The target is CD276 antigen-like isoform X1 from the coelacanth Latimeria chalumnae, and the sequence used may be a single domain of it: MVGIKASVPVTVFLLLGWSWSFPPVLSAPYTDPQLNISRDGGRISGNCESRGGYPEGRMVWHLRNSTELNHSANTTAQVNSEGLFDITSVVNVSISQDSEICCTVSSAALIQNKTTCLITAKVTDG
The starting binder is a 93-residue minibinder: SRRERIYRLAQRAGAAVEILAEMPNSPLSRREIRSLRRLARKVARAARSGSRRAYRRARRDVRRQVRKLERKGSDDKNEQALLVRLQRALKAL

Predicted structure:
């Protein structure tokens, strides 16, 4: 359910007239997910972070256009000092084939979900 | 500026109220939503005018609302985030 109207651009001039119902600055979309992956043989460890959103969002791990990996993930959403949410998630999975692993953040206030993906073949074994 | 900062804080608090009002399982009652909407308008109006009297009145009302929400002690994180925004507005006023 979306609580913010998509047609706000026309009412931007009305903000100078002090419309309190449709302030574009007050929408707090989550940042693009910051995704980091490390690989140890067939084990993949991932860390994903998205910040500054409202309301409390959801963060999911998945292969590109396929199976969710959330069963192997630990996700935490915290209220920061600005009254916004910061979401962090860690995943640990066994994937030996080269894959594209994605982290997606969503919330009721986002018009579109935001997704970041990394290809495991590009991750150097440490 | 201070006036722009207070205006922005009022807008951010108001946006949270509108989002919570539209949620199917909102942690806020209709009475709470009405009161918070009225409060956000009052703070925004005070920032727009710059009047010391309007600021004093808005500050008093924000403090009352903050204390009310603190006593309520909701476990809902979205309501807790709204409270943080109101506390920031109170400090700025």
Nobody measured binding here: the structures and the effects of every substitution alike were computed by a structure prediction model.

The first mutant carried p.Arg8Asn/p.Leu82Met, and its predicted affinity fell relative to the starting design, which stayed the reference. Arg8, in helix 1, had no steady contact with the target before or after. Leu82, in helix 4, had none either, but Met82 packed against the target's Leu26 and Tyr54. The pose shifted: the binder's Ala16 and Ile19 both lost Tyr54, and Ile19 exchanged Pro55 for Pro23 and Leu26. The new methionine contacts perhaps did not repay those losses, though the two substitutions were not tested apart.

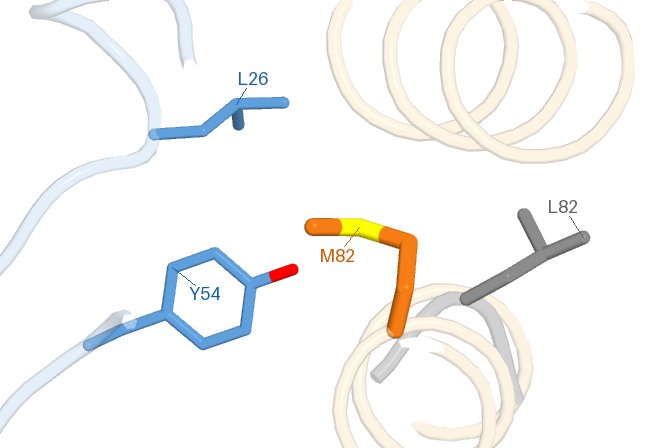
Close-up of p.Leu82Met with the old side chain in gray, the new one in orange and the target's Leu26 and Tyr54 in blue, the old binder being laid onto the new pose. Each close-up shows one of several predicted models, with close polar atoms joined by dashes; the discussion ignores those that don't recur across predictions.

The next mutant, p.Arg48Met/p.Gln87Lys, was expected to bind about as well as the reference, which was kept. Arg48 in helix 2 and Gln87 in helix 4 had no steady contact with the target, and neither did their replacements. The pose moved enough for the binder's Ile19 to reach the target's Ser27, with no clear predicted benefit. Residues this far from the interface probably had little direct influence on it.

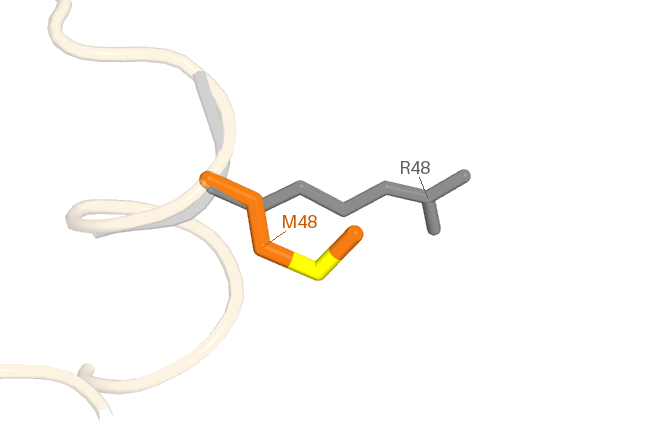
Close-up of p.Arg48Met, the old binder laid onto the new pose, with no target residue close enough to be drawn.

In p.Arg41Asp/p.Asn78Ile, the predicted effect was strongly negative, and the reference stood. Arg41, in helix 2, did not touch the target. Asn78, in helix 4, was busy: its backbone hydrogen-bonded to the target's Tyr54, its side chain hydrogen-bonded to the backbone of Glu56, and it packed against Pro55 and Phe85. The mutant had no reliable pose, so its new contacts cannot be read. Isoleucine cannot form a side-chain hydrogen bond, which may have contributed, but p.Arg41Asp could also have done harm.

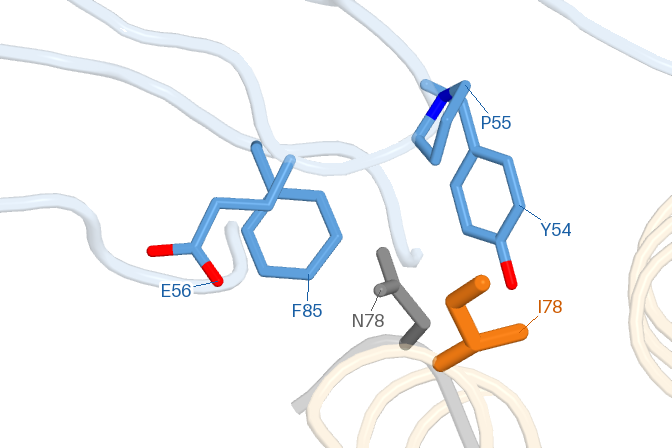
Close-up of p.Asn78Ile with the target's Tyr54, Pro55, Glu56 and Phe85.

The mutant p.Ala81Val was expected to enhance affinity, and it became the new reference. Residue 81 lies in helix 4. Alanine had packed against the target's Tyr54, Val79, Gly83 and Phe85; valine kept all of these but Gly83. In the shifted pose, the binder's Lys77 gained a salt bridge with the target's Glu56, while Ala16 and Ile19 gave up their packing on Tyr54 and Pro55. A likely reason for the gain is that valine offers more nonpolar surface to this largely hydrophobic patch.

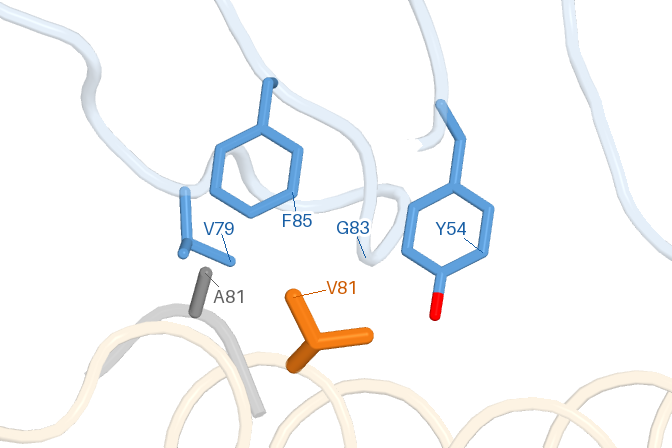
Close-up of p.Ala81Val with the target's Tyr54, Val79, Gly83 and Phe85.

With p.Arg12Leu/p.Ala15Lys, predicted affinity dropped sharply, so the Val81 design remained the reference. Both residues sit in helix 1. Arg12 had hydrogen-bonded through its side chain to the backbone of the target's Glu82, and Ala15 had made only light contact with Val25, Leu26 and Tyr54. No trustworthy pose came back for the mutant. Lysine brings length and charge to a spot beside nonpolar residues, a plausible source of trouble, but this pair cannot show which substitution was responsible.

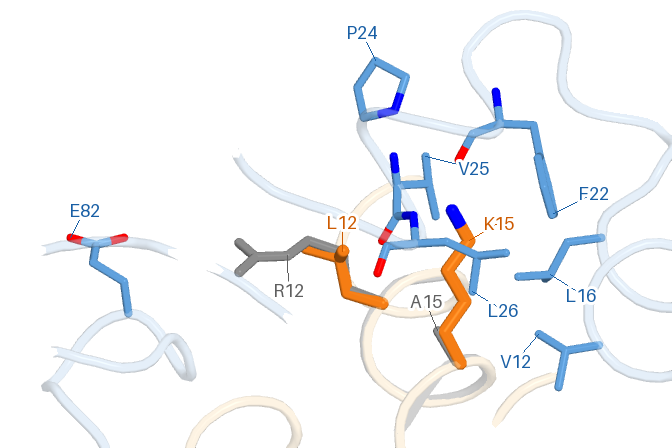
Close-up of p.Ala15Lys and p.Arg12Leu laid onto the earlier design's pose, with target residues including Val25, Leu26 and Glu82.

The single substitution p.Glu18Ala was expected to reduce affinity, and the reference was retained. Glu18, in helix 1, had no steady contact with the target; Ala18 only grazed the target's Val12. The pose shifted, and the binder's Pro24 came to pack against the target's Tyr54. Nothing in these contacts accounts for the decline.

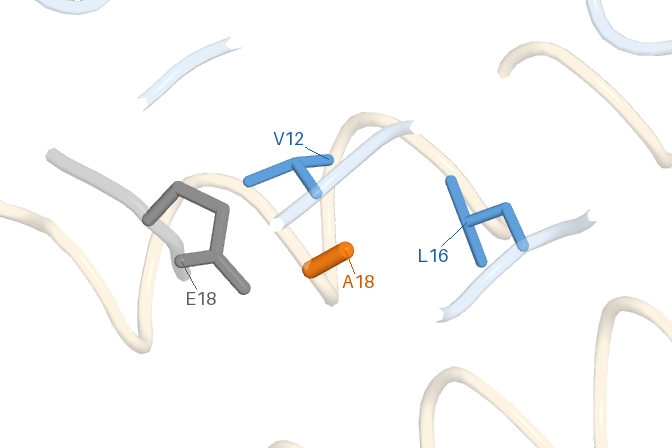
Close-up of p.Glu18Ala, the old binder laid onto the new pose, with the target's Val12 and Leu16.

For p.Ala58Ile, in helix 3, the predicted effect was negative, leaving the reference in place. Neither the alanine nor the isoleucine held a steady contact with the target, yet the pose changed. Isoleucine is much bulkier than alanine, so it may have disturbed the binder itself, but the contacts do not settle the matter.

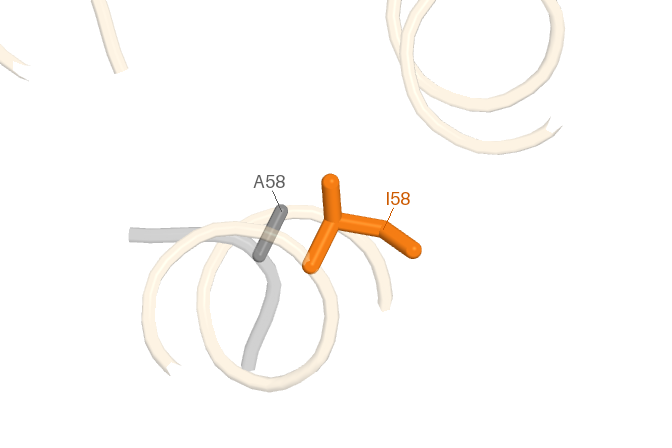
Close-up of p.Ala58Ile, with no target residue close enough to be drawn.

The mutant p.Arg12Phe/p.Val81Met was predicted to bind far more weakly, and the reference did not change. In the reference, the side chain of Arg12 hydrogen-bonded to the backbone of the target's Glu82, while Val81 packed against Tyr54, Val79 and Phe85. The model placed neither new side chain with confidence. Methionine is nonpolar like valine but longer, so its size may have suited the patch poorly; the simultaneous change at residue 12 leaves that open.

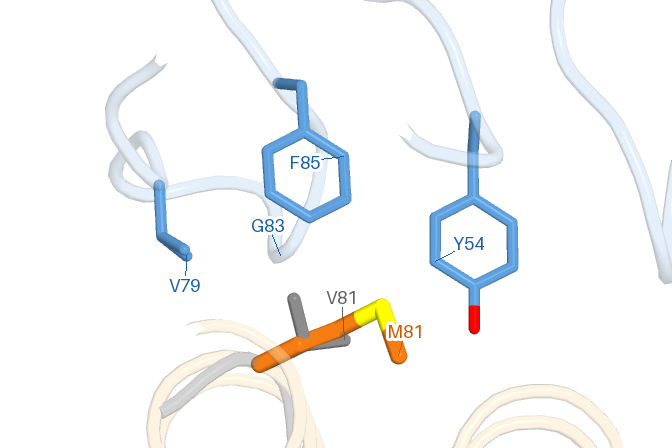
Close-up of p.Val81Met laid onto the earlier design's pose, with the target's Tyr54, Val79, Gly83 and Phe85.

Next came p.Ala16Gly/p.Arg37Glu, whose predicted affinity was far below that of the reference, so nothing was carried over. Ala16, in helix 1, had lightly touched the target's Tyr54, and glycine lost even that. Arg37, in helix 2, had no steady contact before or after its charge was reversed. The pose shifted. Losing one light contact seems too little to explain so large a drop, and the two substitutions cannot be separated.

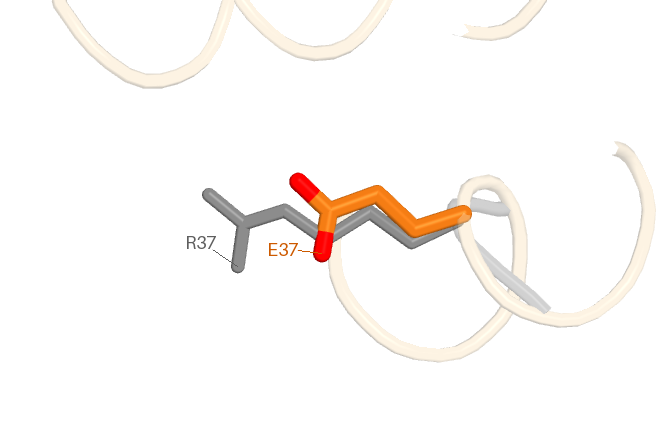
Close-up of p.Arg37Glu, the old binder laid onto the new pose, with no target residue close enough to be drawn.

The mutant p.Glu18Trp returned to helix 1 and was expected to reduce affinity severely; the reference stayed. Glu18 had made no steady contact with the target, and the tryptophan had no dependable pose from which to read new ones. Exchanging a charged residue for a large aromatic one may simply have been too disruptive here, although the contacts offer no direct evidence.

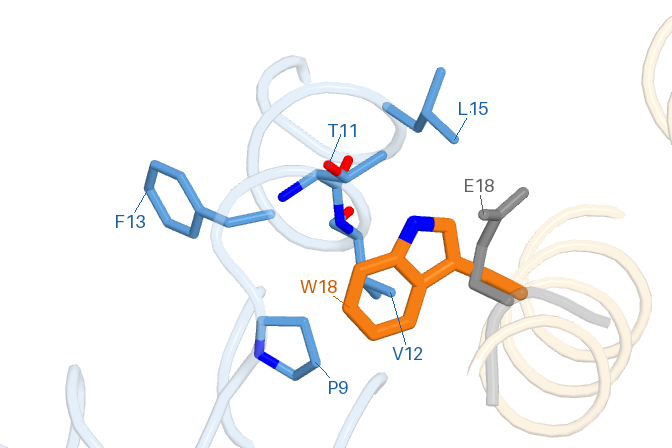
Close-up of p.Glu18Trp laid onto the earlier design's pose, with target residues including Val12, Phe13 and Leu15.

In p.Ala16Lys/p.Arg88Met, predicted affinity again fell steeply, and the reference was kept. Ala16 had brushed the target's Tyr54, while Arg88, in helix 4, had packed against Glu82. The modelled pose was too uncertain to show what replaced those contacts. Methionine lacks the positive charge that suits a neighboring glutamate, a possible part of the loss, but p.Ala16Lys was present too.

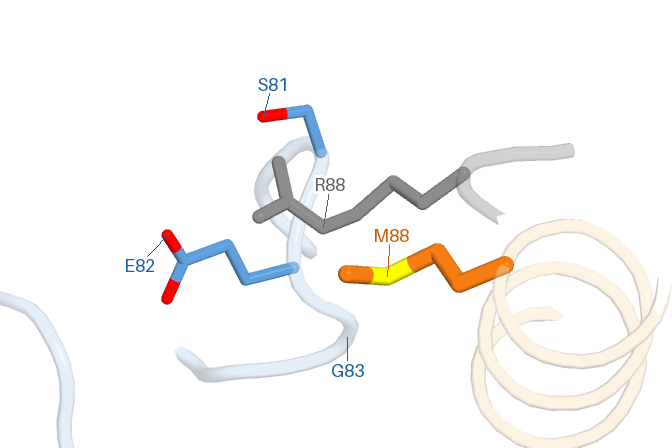
Close-up of p.Arg88Met with the target's Ser81, Glu82 and Gly83.

The mutant p.Arg12Ala had a predicted affinity much like that of the reference, which was not replaced. Alanine gave up the side-chain hydrogen bond to the backbone of the target's Glu82 and only skimmed Leu26. In the shifted pose, however, the binder's Arg88 hydrogen-bonded to that same backbone. This exchange may be why the loss of Arg12 cost so little.

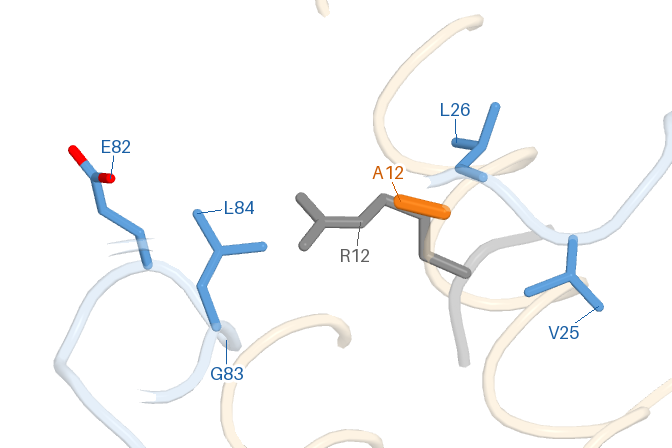
Close-up of p.Arg12Ala with target residues including Val25, Leu26 and Glu82.

With p.Arg12Gln/p.Gly14Arg, both in helix 1, predicted affinity rose, and this mutant became the new reference, still carrying Val81. Gln12 lost the hydrogen bond to Glu82's backbone and touched the target's Val25 only lightly. Arg14, like Gly14 before it, had no steady contact. The pose shifted, and the binder's Lys77 lost its hydrogen bond to the backbone of the target's Ala77. These contacts do not explain the gain, nor can it be assigned to either substitution.

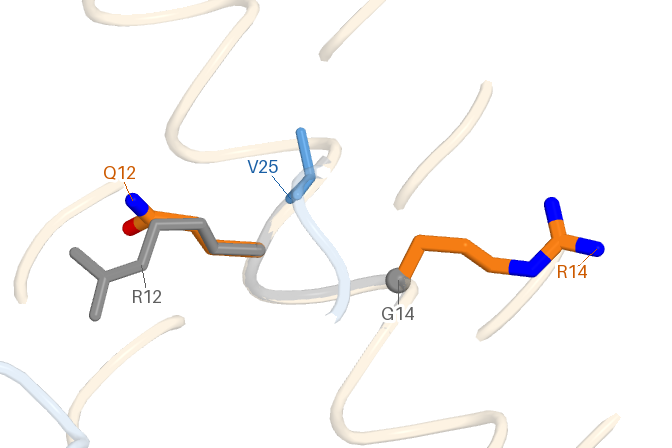
Close-up of p.Arg12Gln and p.Gly14Arg, the old binder laid onto the new pose, with the target's Val25.

For p.Arg88Glu, the predicted effect was strongly negative, and the reference was unchanged. Arg88 had packed against the target's Glu82 and hydrogen-bonded to its backbone through the side chain. Glu88 retained only a faint contact with Ser81, even as the binder's Lys77 regained its bond to Ala77's backbone. Placing a negative charge near the target's Glu82 probably introduced repulsion where there had been attraction.

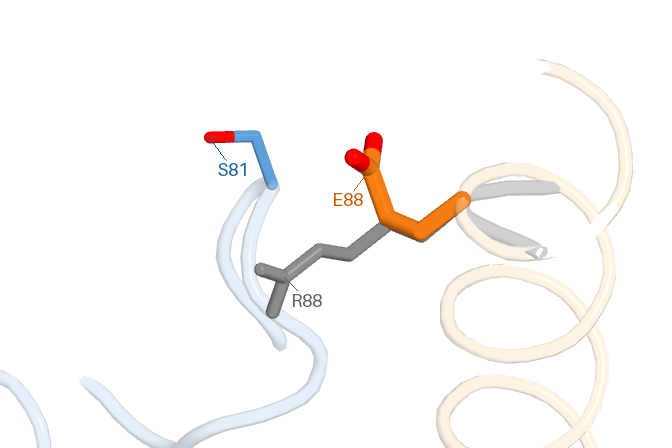
Close-up of p.Arg88Glu, the old binder laid onto the new pose, with the target's Ser81.

The mutant p.Lys77Arg was expected to reduce affinity, so lysine stayed in the reference. Both side chains formed a salt bridge with the target's Glu56 and packed against Phe85; arginine also packed against Ala77. The positive charge was conserved and no listed contact was lost, so the contacts leave the decline unexplained. The pose did shift, and arginine's greater bulk may have mattered.

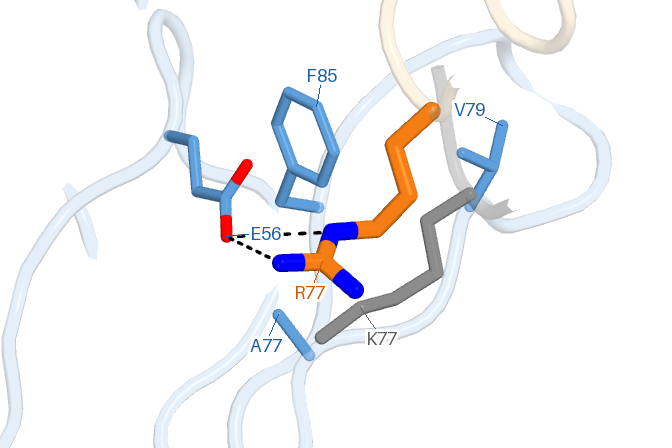
Close-up of p.Lys77Arg with the target's Glu56, Ala77, Val79 and Phe85.

The mutant p.Arg85Met/p.Arg88Thr had a much lower predicted affinity than the reference, which held. Arg85, in helix 4, had packed against the target's Tyr54 and Gly83 and hydrogen-bonded to Gly83's backbone; Met85 merely touched Gly83 and Leu84. Thr88 lost every steady contact Arg88 had made. The binder's Ala16, Ile19 and Leu20 gained packing on Tyr54 or Pro55, but Val84 lost Ser81 and Gly83. Removing two long, positively charged side chains probably cost more than the new packing returned.

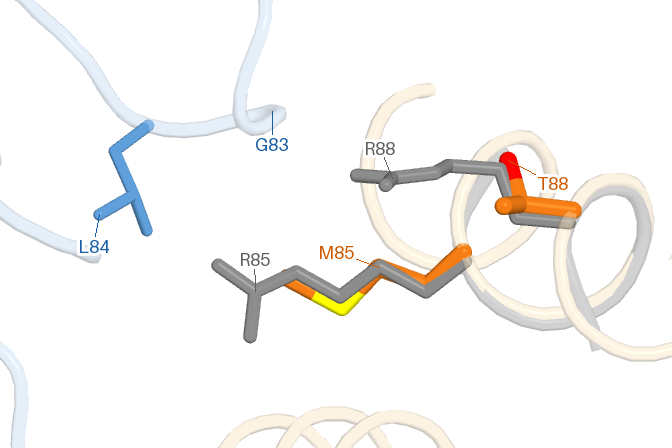
Close-up of p.Arg85Met and p.Arg88Thr, the old binder laid onto the new pose, with the target's Gly83 and Leu84.

The overall best was therefore the design combining p.Ala81Val with p.Arg12Gln/p.Gly14Arg, whose predicted affinity was far above that of the start: SRRERIYRLAQQARAAVEILAEMPNSPLSRREIRSLRRLARKVARAARSGSRRAYRRARRDVRRQVRKLERKGSDDKNEQVLLVRLQRALKAL

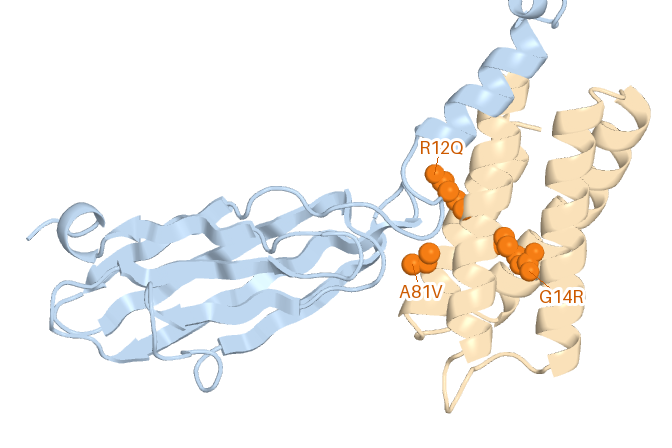
The whole final complex, with the target in pale blue, the binder in pale orange and the side chains that differ from the start shown as orange spheres.

What the predictions favored was a binder that meets this target mainly through helix 4. Position 81 called for a compact nonpolar side chain against Tyr54, Val79, Gly83 and Phe85: valine surpassed alanine, while methionine failed in a paired mutant. Position 77 favored lysine, facing Glu56 and Phe85, over arginine. Position 88 favored arginine beside Glu82; glutamate alone was strongly unfavorable, and methionine and threonine each appeared in poor pairs. Arg85, which binds Gly83's backbone, and Asn78, which met Glu56's backbone in the starting design, also looked worth keeping, though each was changed only alongside another residue. Val84 added packing on Ser81, Glu82 and Gly83.

Helix 1 played a supporting role, with Gln11 and Ala15 packing on the target's Val25 and Leu26. Small residues seem the safer choice at 15 and 16, although every alternative there was tested in a pair. Arg12 was dispensable: alanine cost little, and glutamine was acceptable alongside Arg14. The predictions also advised against negative charge near Glu82, and against assuming that residues without contacts are free to change, since substitutions at Glu18 and Ala58 lowered predicted affinity.